The target is a DUF6894 domain-containing protein from Hyphomicrobiales.

Target sequence: MPRFYFNLVTGSGVVVDPEGTELATLDEARSEAIFDARTLMSEAVLRGRDISDQQIHICDDAGTLLAIVGFGDAIRRCE

Starting antibody Fv, numbered sequentially along each chain: VH: QITLKESGPTLVKPTQTLTLTCTFSGFLDLPKLPKVSWIRQPPGKALEWLALIYYSDNKKNNPSLKSRLTVTKDTSKNQVVLTMTNMDPVDTATYYCAREIVGARLAYWGQGTLVTVSS VL: DIQMTQSPSSLSTSVGDRVTITCRASQGISSNLAWYQQKPGKAPKLLIYEASILESGVASRFSGSGSGTDFTFTISSLQPEDVATYFCQQYKSRPWTFGQGTKLEIK

A model of the two together, with the target as the first chain:
Amino acid sequence: MPRFYFNLVTGSGVVVDPEGTELATLDEARSEAIFDARTLMSEAVLRGRDISDQQIHICDDAGTLLAIVGFGDAIRRCE
Amino acid sequence: QITLKESGPTLVKPTQTLTLTCTFSGFLDLPKLPKVSWIRQPPGKALEWLALIYYSDNKKNNPSLKSRLTVTKDTSKNQVVLTMTNMDPVDTATYYCAREIVGARLAYWGQGTLVTVSS
Amino acid sequence: DIQMTQSPSSLSTSVGDRVTITCRASQGISSNLAWYQQKPGKAPKLLIYEASILESGVASRFSGSGSGTDFTFTISSLQPEDVATYFCQQYKSRPWTFGQGTKLEIK
């Protein structure tokens, strides 16, 4: 089963995922990253903070970038 | 907001099997439950990581507990279930479920449930 | 398994004092170290991760430093609500392991 690494990219740097997570597909990895992004944004909004410029970078064992989940892209904006 | 809550028996006898349930409540807009760990704390002692279930249903158990642990989930009920066989008085502890979030951190914990193992 | 040794085991000090707690890992864990606060009958609350990054909503009087094997947690000016037990935790490798805790009291 493939292993995906979820690195958190902020304005002040990168929090590297030391362990990774075994997931069947990249789509599952994106779903996990989306849920984490939404959770963190929910807390930030309650504190009056916009962190939608943060990103989760999904990488493989070799450090190859497979996908980027932008926090702003994890939510559906109303028009 | 999404919260976690542990439920199950507070008293079990030695050799019995413990089953604990972690229930997520609040809004969930995902097809599967997130990455969840079970952790316990014996009275007055350090926390001990027990087991993990990934978003993919893959699992890891603390090797010190060998095959005593089973972790499963029921997404339709928003539940993660811990089963621990052959309980002993040394297993008396408060049992927590916690969500692992990006940055490899345990940021979201249930309130905990004390399980006493005695005759 | 990586052993986490924490000191002191207990500490009694005054409101406004600087509090320092140390944690040592039995082998290198880079910066994969978290600090938790736990009040009686409550779940641990994450304060610091990556040795020095404050979790969202955590007061700025809390700080952490260190890398490798030696880590320090500091409360710059102790407040009454900071009475609790404090733990370090490594997340370099499974099983994740925790320090025994430091019980902090006010004189």

All structures and binding effects here are computed, and only experiments could confirm them.

## Mutant 1

Four heavy-chain replacements come together: aspartate 29 to glutamate, valine 102 to leucine, glycine 103 to valine and arginine 105 to lysine. Predicted affinity falls relative to the parent sequence, here the starting design. In CDR-H3, Val102 rests against target Phe6, Leu8 and Ile56 while its backbone hydrogen-bonds to target Asp36. Leucine reaches target Leu40 but loses Phe6 and that bond, suggesting a poorer fit, though the other replacements may contribute.

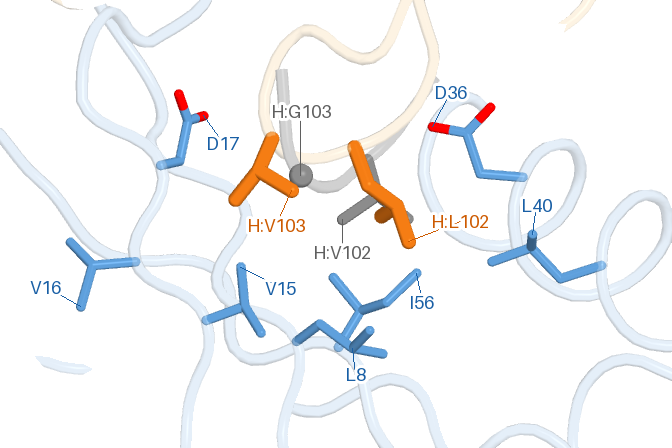
Heavy-chain valine 102 to leucine and glycine 103 to valine near target Leu8, Asp17 and Asp36, with old side chains gray, new ones orange and target residues blue. Each close-up shows one of several predicted models, with close polar atoms joined by dashes; the text follows the consensus of the predictions, so the two can differ.

## Mutant 2

Changing heavy-chain tyrosine 54 to phenylalanine, serine 56 to asparagine and valine 102 to tyrosine is predicted to diminish binding sharply. Phe54 still meets target Thr21, but Asn56 trades a hydrogen bond to the target Glu22 backbone for one to Glu28. Tyr102 loses target Phe6, Asp36 and Ile56, perhaps because its ring is too bulky for valine's site.

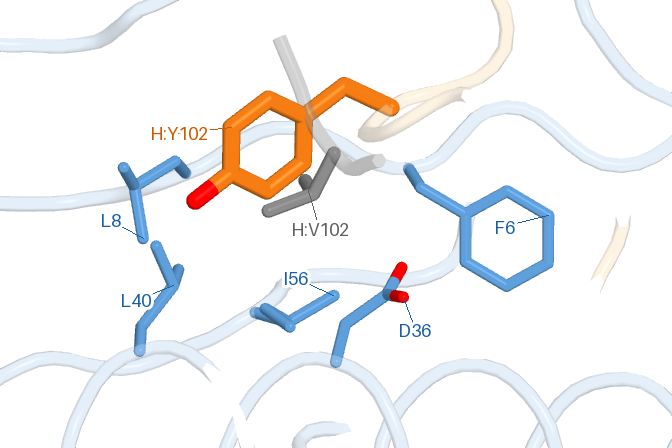
Heavy-chain valine 102 to tyrosine, with target Phe6, Leu8, Asp36, Leu40 and Ile56.

## Mutant 3

Heavy-chain leucine 30 to tyrosine and lysine 60 to tyrosine join light-chain asparagine 32 to leucine and arginine 94 to lysine. Predicted affinity falls steeply. In the parent sequence, heavy-chain Lys60 and light-chain Arg94 form salt bridges with target Glu19, while the other replaced residues touch target Phe35 and Pro18. The mutant cannot be placed reliably on the target, so the cause remains open.

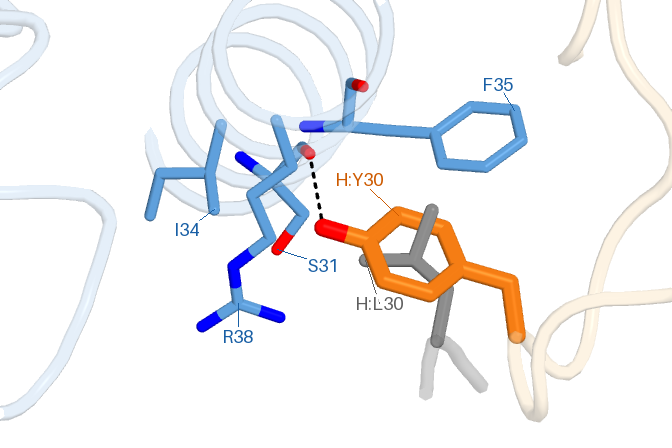
Heavy-chain leucine 30 to tyrosine, with target Ile34, Phe35 and Arg38.

## Mutant 4

On its own, heavy-chain arginine 105 to tyrosine is predicted to diminish binding greatly. This CDR-H3 arginine only grazes target Leu8 and Leu40, and the mutant has no dependable modelled complex. Contacts do not explain the loss, but they show that a residue can matter while touching little.

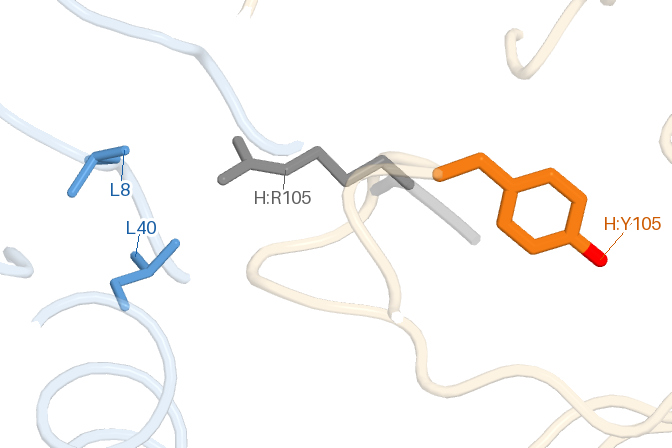
Heavy-chain arginine 105 to tyrosine, with target Leu8 and Leu40.

## Mutant 5

With heavy-chain aspartate 29 to histidine, predicted affinity is essentially unchanged, and the parent sequence stays. In CDR-H1, Asp29 merely brushes target Arg38 and histidine finds no lasting partner, so little appears to be exchanged.

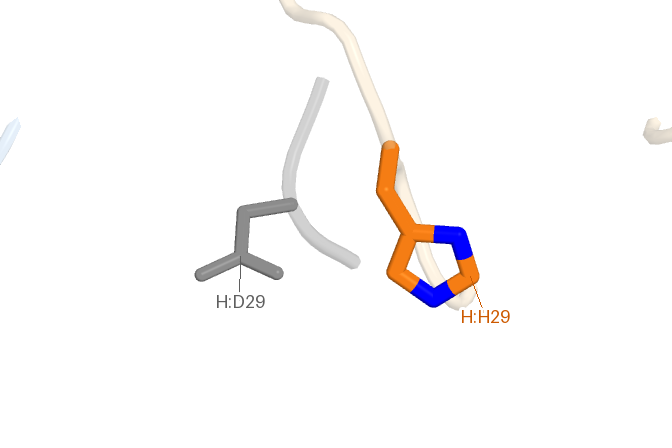
Heavy-chain aspartate 29 to histidine, with the old binder overlaid on the new pose.

## Mutant 6

This mutant combines heavy-chain proline 34 to tyrosine, tyrosine 54 to asparagine and serine 56 to arginine with light-chain asparagine 32 to isoleucine. Predicted affinity falls a long way. The original residues contact target Phe35 and a target loop at Pro18, Thr21, Glu22 and Leu23. With three binder loops altered and the new binding arrangement uncertain, no single replacement can be blamed.

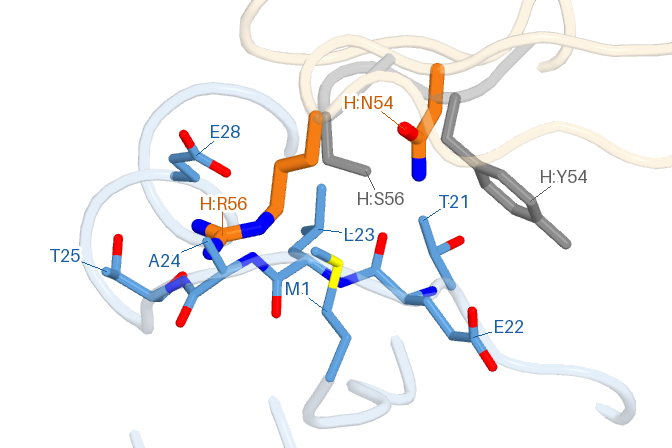
Heavy-chain serine 56 to arginine and tyrosine 54 to asparagine, overlaid on the earlier pose near target Thr21, Glu22 and Leu23.

## Mutant 7

Light-chain asparagine 32 to methionine leaves predicted affinity about level and is not kept. Either CDR-L1 side chain lies against target Pro18, so the more hydrophobic one adds no new partner. Light-chain Tyr49 loses its packing against target Val15, with no evident net cost.

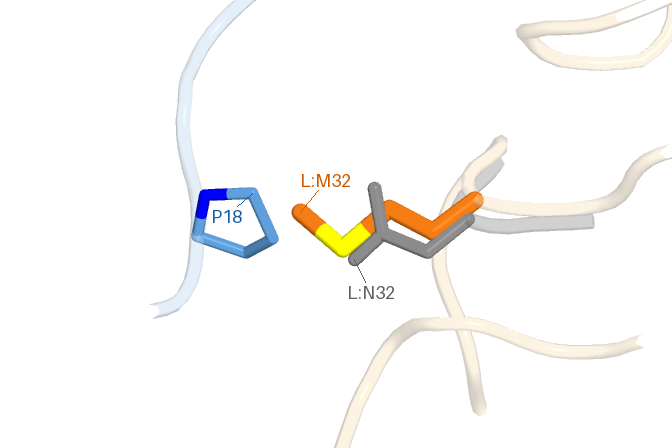
Light-chain asparagine 32 to methionine beside target Pro18.

## Mutant 8

Heavy-chain alanine 104 to leucine is predicted to boost binding, and this mutant becomes the parent sequence. Both residues contact target Pro18 from CDR-H3, but leucine plausibly covers more of the nonpolar ring. The gain comes despite losing the salt bridge between heavy-chain Lys60 and target Glu19.

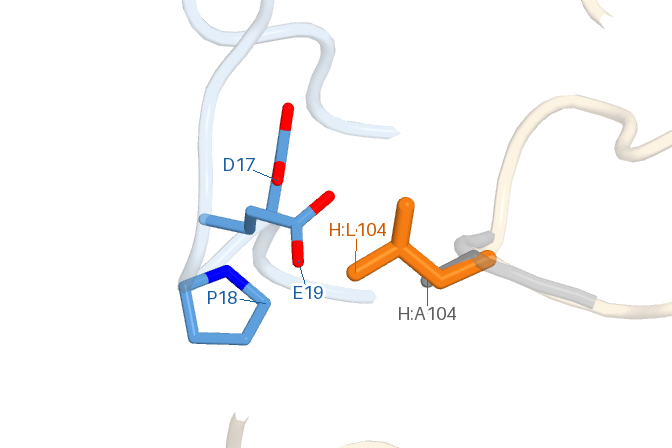
Heavy-chain alanine 104 to leucine, with target Asp17, Pro18 and Glu19.

## Mutant 9

The replacement is heavy-chain leucine 33 to proline, and predicted affinity falls. Neither residue touches the target consistently. Elsewhere, heavy-chain Asp29 loses the salt bridge it makes to target Arg38 in the current parent sequence, and heavy-chain Tyr55 leaves target Leu23 and Glu28. Proline restricts the backbone, so it may act indirectly by reshaping CDR-H1.

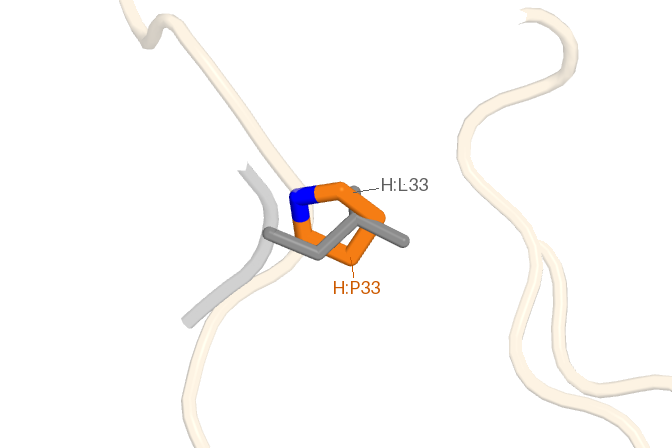
Heavy-chain leucine 33 to proline, with no target residue near enough to show.

## Mutant 10

Together, heavy-chain aspartate 29 to glutamate, leucine 30 to phenylalanine, leucine 104 to serine and arginine 105 to lysine are predicted to diminish binding. Glu29 preserves the bridge to target Arg38, and Phe30 spreads across target Ile34, Phe35 and Arg38. However, small, polar Ser104 scarcely reaches target Pro18, and CDR-H2 loses packing on target Leu23. Those losses may outweigh the added aromatic contact.

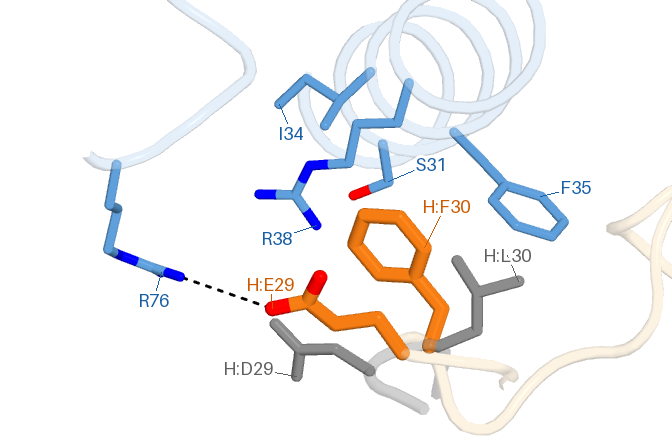
Heavy-chain leucine 30 to phenylalanine and aspartate 29 to glutamate, with target Ile34, Phe35 and Arg38.

## Mutant 11

The heavy-chain replacements are tyrosine 55 to methionine, lysine 59 to asparagine, glycine 103 to valine and leucine 104 to arginine. Predicted affinity rises, and all four enter the parent sequence.

Arg104 lies along target Asp17, Pro18 and Glu19, forming a salt bridge to Glu19 and a hydrogen bond to Thr21. A long, positive side chain suits this acidic loop, offering both packing and charge pairing. Val103 adds packing on target Val15, while Met55 retains only target Glu32 and Asn59 has no stable partner. Arginine is a plausible contributor, but its effect is not isolated.

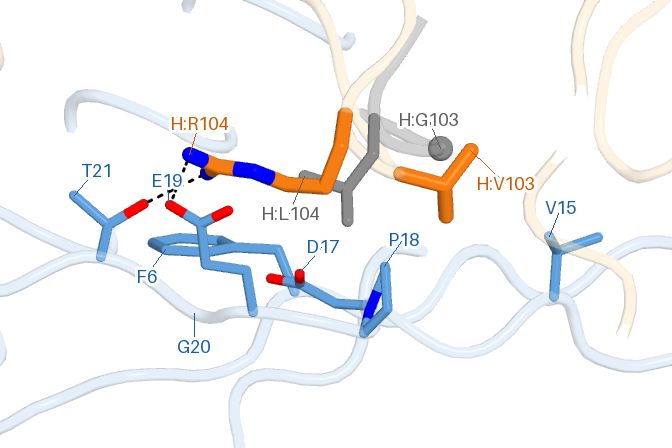
Heavy-chain leucine 104 to arginine and glycine 103 to valine, with target Val15, Pro18, Glu19 and Thr21.

## Mutant 12

With heavy-chain leucine 28 to isoleucine, serine 56 to threonine, isoleucine 101 to leucine and arginine 105 to leucine, predicted affinity falls. Position 28 loses target Phe35 and Arg38, position 56 its hydrogen bond to the target Glu22 backbone, and position 101 target Thr39. Leu105 lacks even arginine's faint contacts. Three of these replacements look conservative, yet different branching may be enough to spoil a close fit.

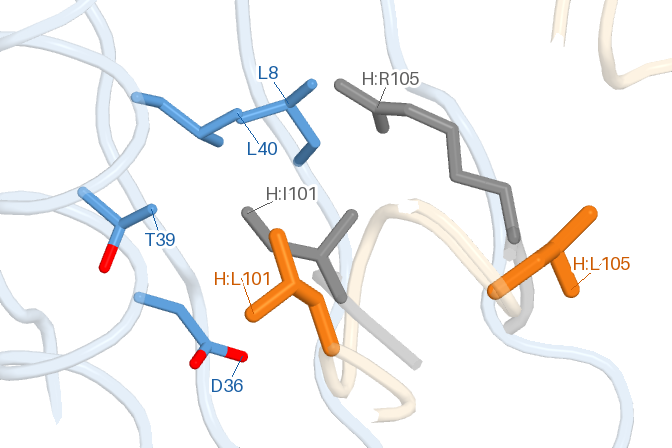
Heavy-chain isoleucine 101 to leucine and arginine 105 to leucine, with target Leu8, Asp36, Thr39 and Leu40.

## Mutant 13

Heavy-chain arginine 99 to tyrosine is predicted to diminish binding. The CDR-H3 arginine forms a salt bridge with target Asp36 and a hydrogen bond with Thr39. Tyrosine hydrogen-bonds to Asp36 and meets target Phe35, but supplies no charge. That may account for the loss, along with broken contacts elsewhere, including heavy-chain Val102 with target Leu8.

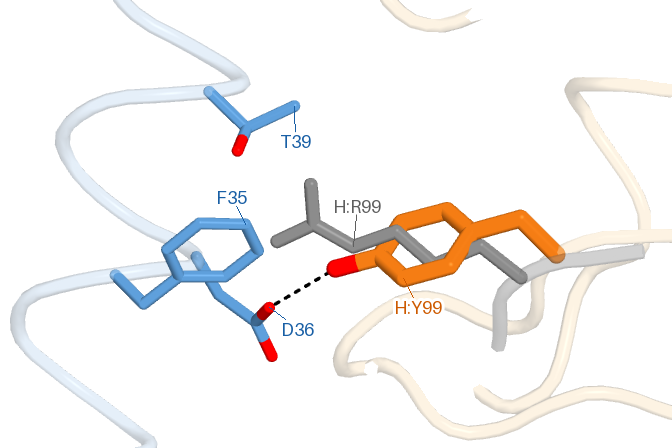
Heavy-chain arginine 99 to tyrosine, with target Phe35, Asp36 and Thr39.

## Mutant 14

After the replacement of light-chain arginine 94 to tyrosine, predicted affinity falls. The new CDR-L3 ring touches target Glu19 but cannot form arginine's salt bridge, and heavy-chain Arg104 loses its own bridge to that glutamate. Positive charge here appears more useful than packing alone.

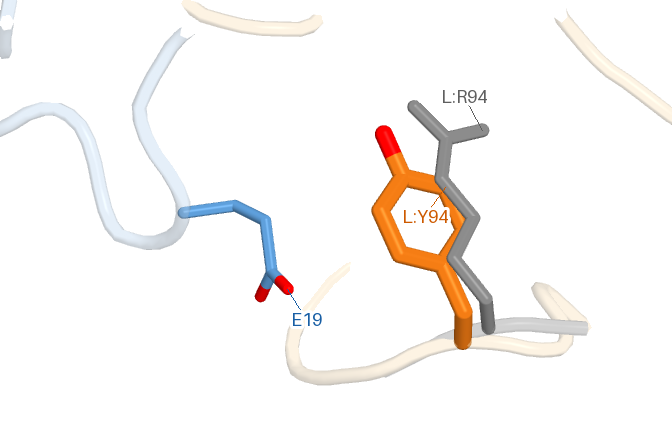
Light-chain arginine 94 to tyrosine beside target Glu19.

## Mutant 15

Heavy-chain proline 34 to tyrosine and lysine 35 to asparagine, plus light-chain asparagine 32 to isoleucine, are predicted to diminish binding severely. Heavy-chain Tyr34 hardly reaches target Phe35, where proline packs, and Asn35 reduces a salt bridge with target Glu32 to a hydrogen bond. Light-chain Ile32 keeps target Pro18. The CDR-H1 pair therefore seems the likelier cause, through loop shape or lost charge.

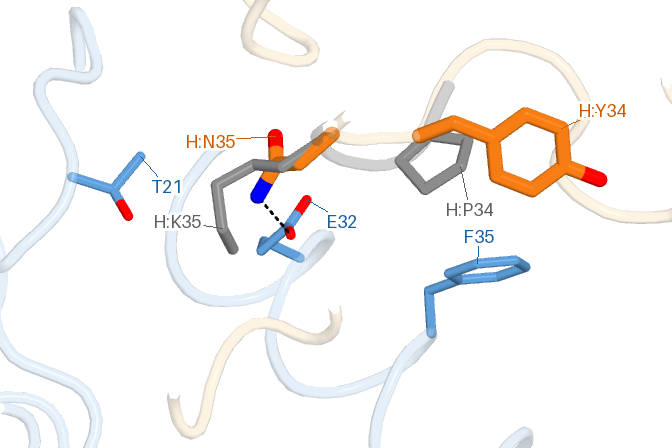
Heavy-chain lysine 35 to asparagine and proline 34 to tyrosine, with target Thr21, Glu32 and Phe35.

## Mutant 16

This mutant carries heavy-chain aspartate 29 to glutamine, leucine 30 to methionine and arginine 99 to tyrosine. Predicted affinity rises, making it the parent sequence.

Gln29 gives up salt bridges to target Arg38 and Arg76, and Met30 leaves target Ile34 and Phe35. Their CDR-H1 neighbours engage instead: Pro31 meets target Phe35, Leu33 meets target Leu23, and Lys35 switches its salt bridge from target Glu32 to Asp36. Tyr99 packs against target Phe35 and Asp36, hydrogen-bonding to the latter.

The same tyrosine is unfavorable alone in mutant 13, so context matters. A rearranged CDR-H1 may let Lys35 supply the charge pairing that Arg99 no longer provides.

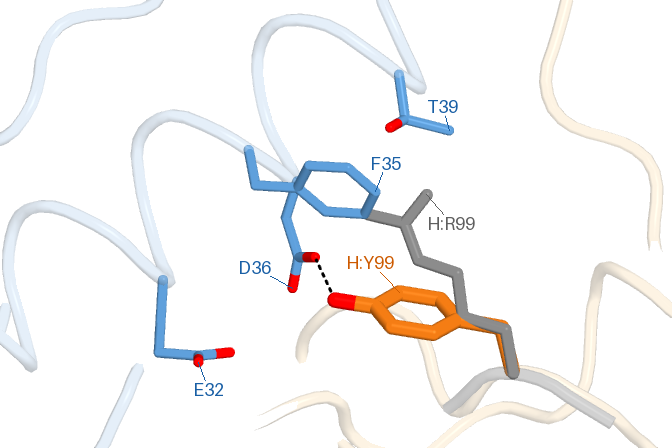
Heavy-chain arginine 99 to tyrosine, with target Glu32, Phe35, Asp36 and Thr39.

## Mutant 17

Heavy-chain leucine 28 to proline and tyrosine 99 to valine accompany light-chain tyrosine 49 to threonine. Predicted affinity falls sharply. Pro28 and Val99 still touch target Phe35 but lose Thr39 and Asp36, respectively, and framework Thr49 makes no lasting contact. The binder shifts, and heavy-chain Lys35 loses its bridge to target Asp36. Valine's side chain cannot hydrogen-bond, so a poorer hold on that aspartate may contribute.

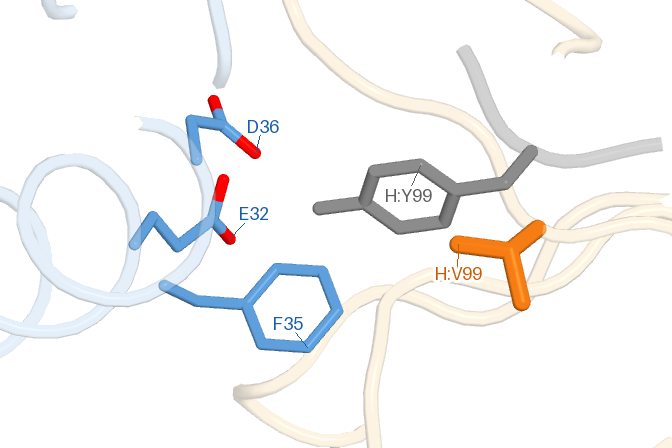
Heavy-chain tyrosine 99 to valine, with target Glu32, Phe35 and Asp36.

## Mutant 18

Combining heavy-chain leucine 28 to isoleucine, leucine 52 to tyrosine and tyrosine 54 to asparagine with light-chain tyrosine 91 to aspartate is predicted to diminish binding. Ile28 loses target Phe35 and Thr39, Tyr52 finds no stable partner, and Asn54 hydrogen-bonds to the target Glu22 backbone instead of Glu19. Light-chain Asp91 largely loses target Pro18 and brings negative charge toward an acidic loop. The binder also shifts, obscuring each replacement's share.

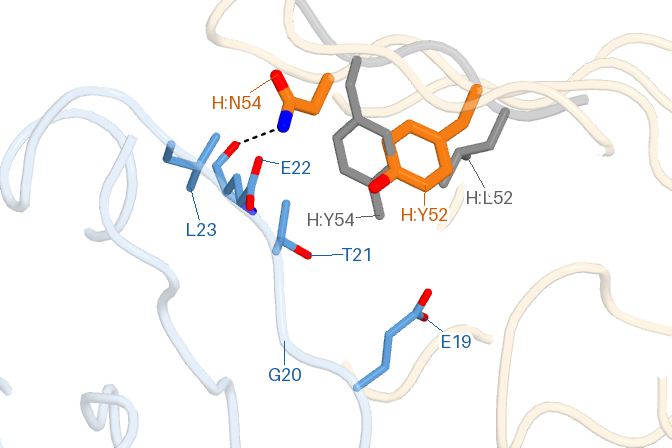
Heavy-chain tyrosine 54 to asparagine and leucine 52 to tyrosine, with target Glu19, Thr21, Glu22 and Leu23.

## What the target wants from a binder

The best design is mutant 16, which inherits from mutants 8 and 11 and has a predicted affinity far above that of the start.

Final sequence: VH: QITLKESGPTLVKPTQTLTLTCTFSGFLQMPKLPKVSWIRQPPGKALEWLALIYMSDNNKNNPSLKSRLTVTKDTSKNQVVLTMTNMDPVDTATYYCAYEIVVRRLAYWGQGTLVTVSS VL: DIQMTQSPSSLSTSVGDRVTITCRASQGISSNLAWYQQKPGKAPKLLIYEASILESGVASRFSGSGSGTDFTFTISSLQPEDVATYFCQQYKSRPWTFGQGTKLEIK

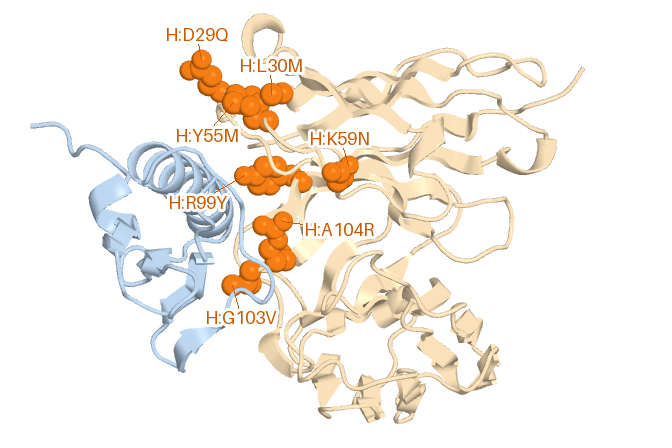
The final complex, with the target pale blue, the binder pale orange and side chains that differ from the start as orange spheres.

The predictions favor an interface centred on CDR-H3. Branched hydrophobic residues suit heavy-chain positions 101 to 103: isoleucine against target Thr39 and Leu40, valine against Phe6, Leu8 and Ile56, and another valine against Val15.

Along the target's acidic loop, they favor positive charge combined with packing. Heavy-chain Arg104 and light-chain Arg94 pair with target Glu19, while light-chain Tyr91 covers target Pro18. On the target helix, Phe35 takes nonpolar contact from heavy-chain Leu28, Pro31 and Tyr99. Target Asp36 appears to want a positive partner, either heavy-chain Arg99 or, when Tyr99 accompanies Gln29 and Met30, heavy-chain Lys35.

Single replacements argue against heavy-chain Tyr105, heavy-chain Pro33, light-chain Tyr94 and heavy-chain Tyr99 on its own. With less certainty, because other replacements accompany them, the predictions also disfavor enlarging heavy-chain Val102 or replacing heavy-chain Leu28, Pro34, Tyr54 or Ser56.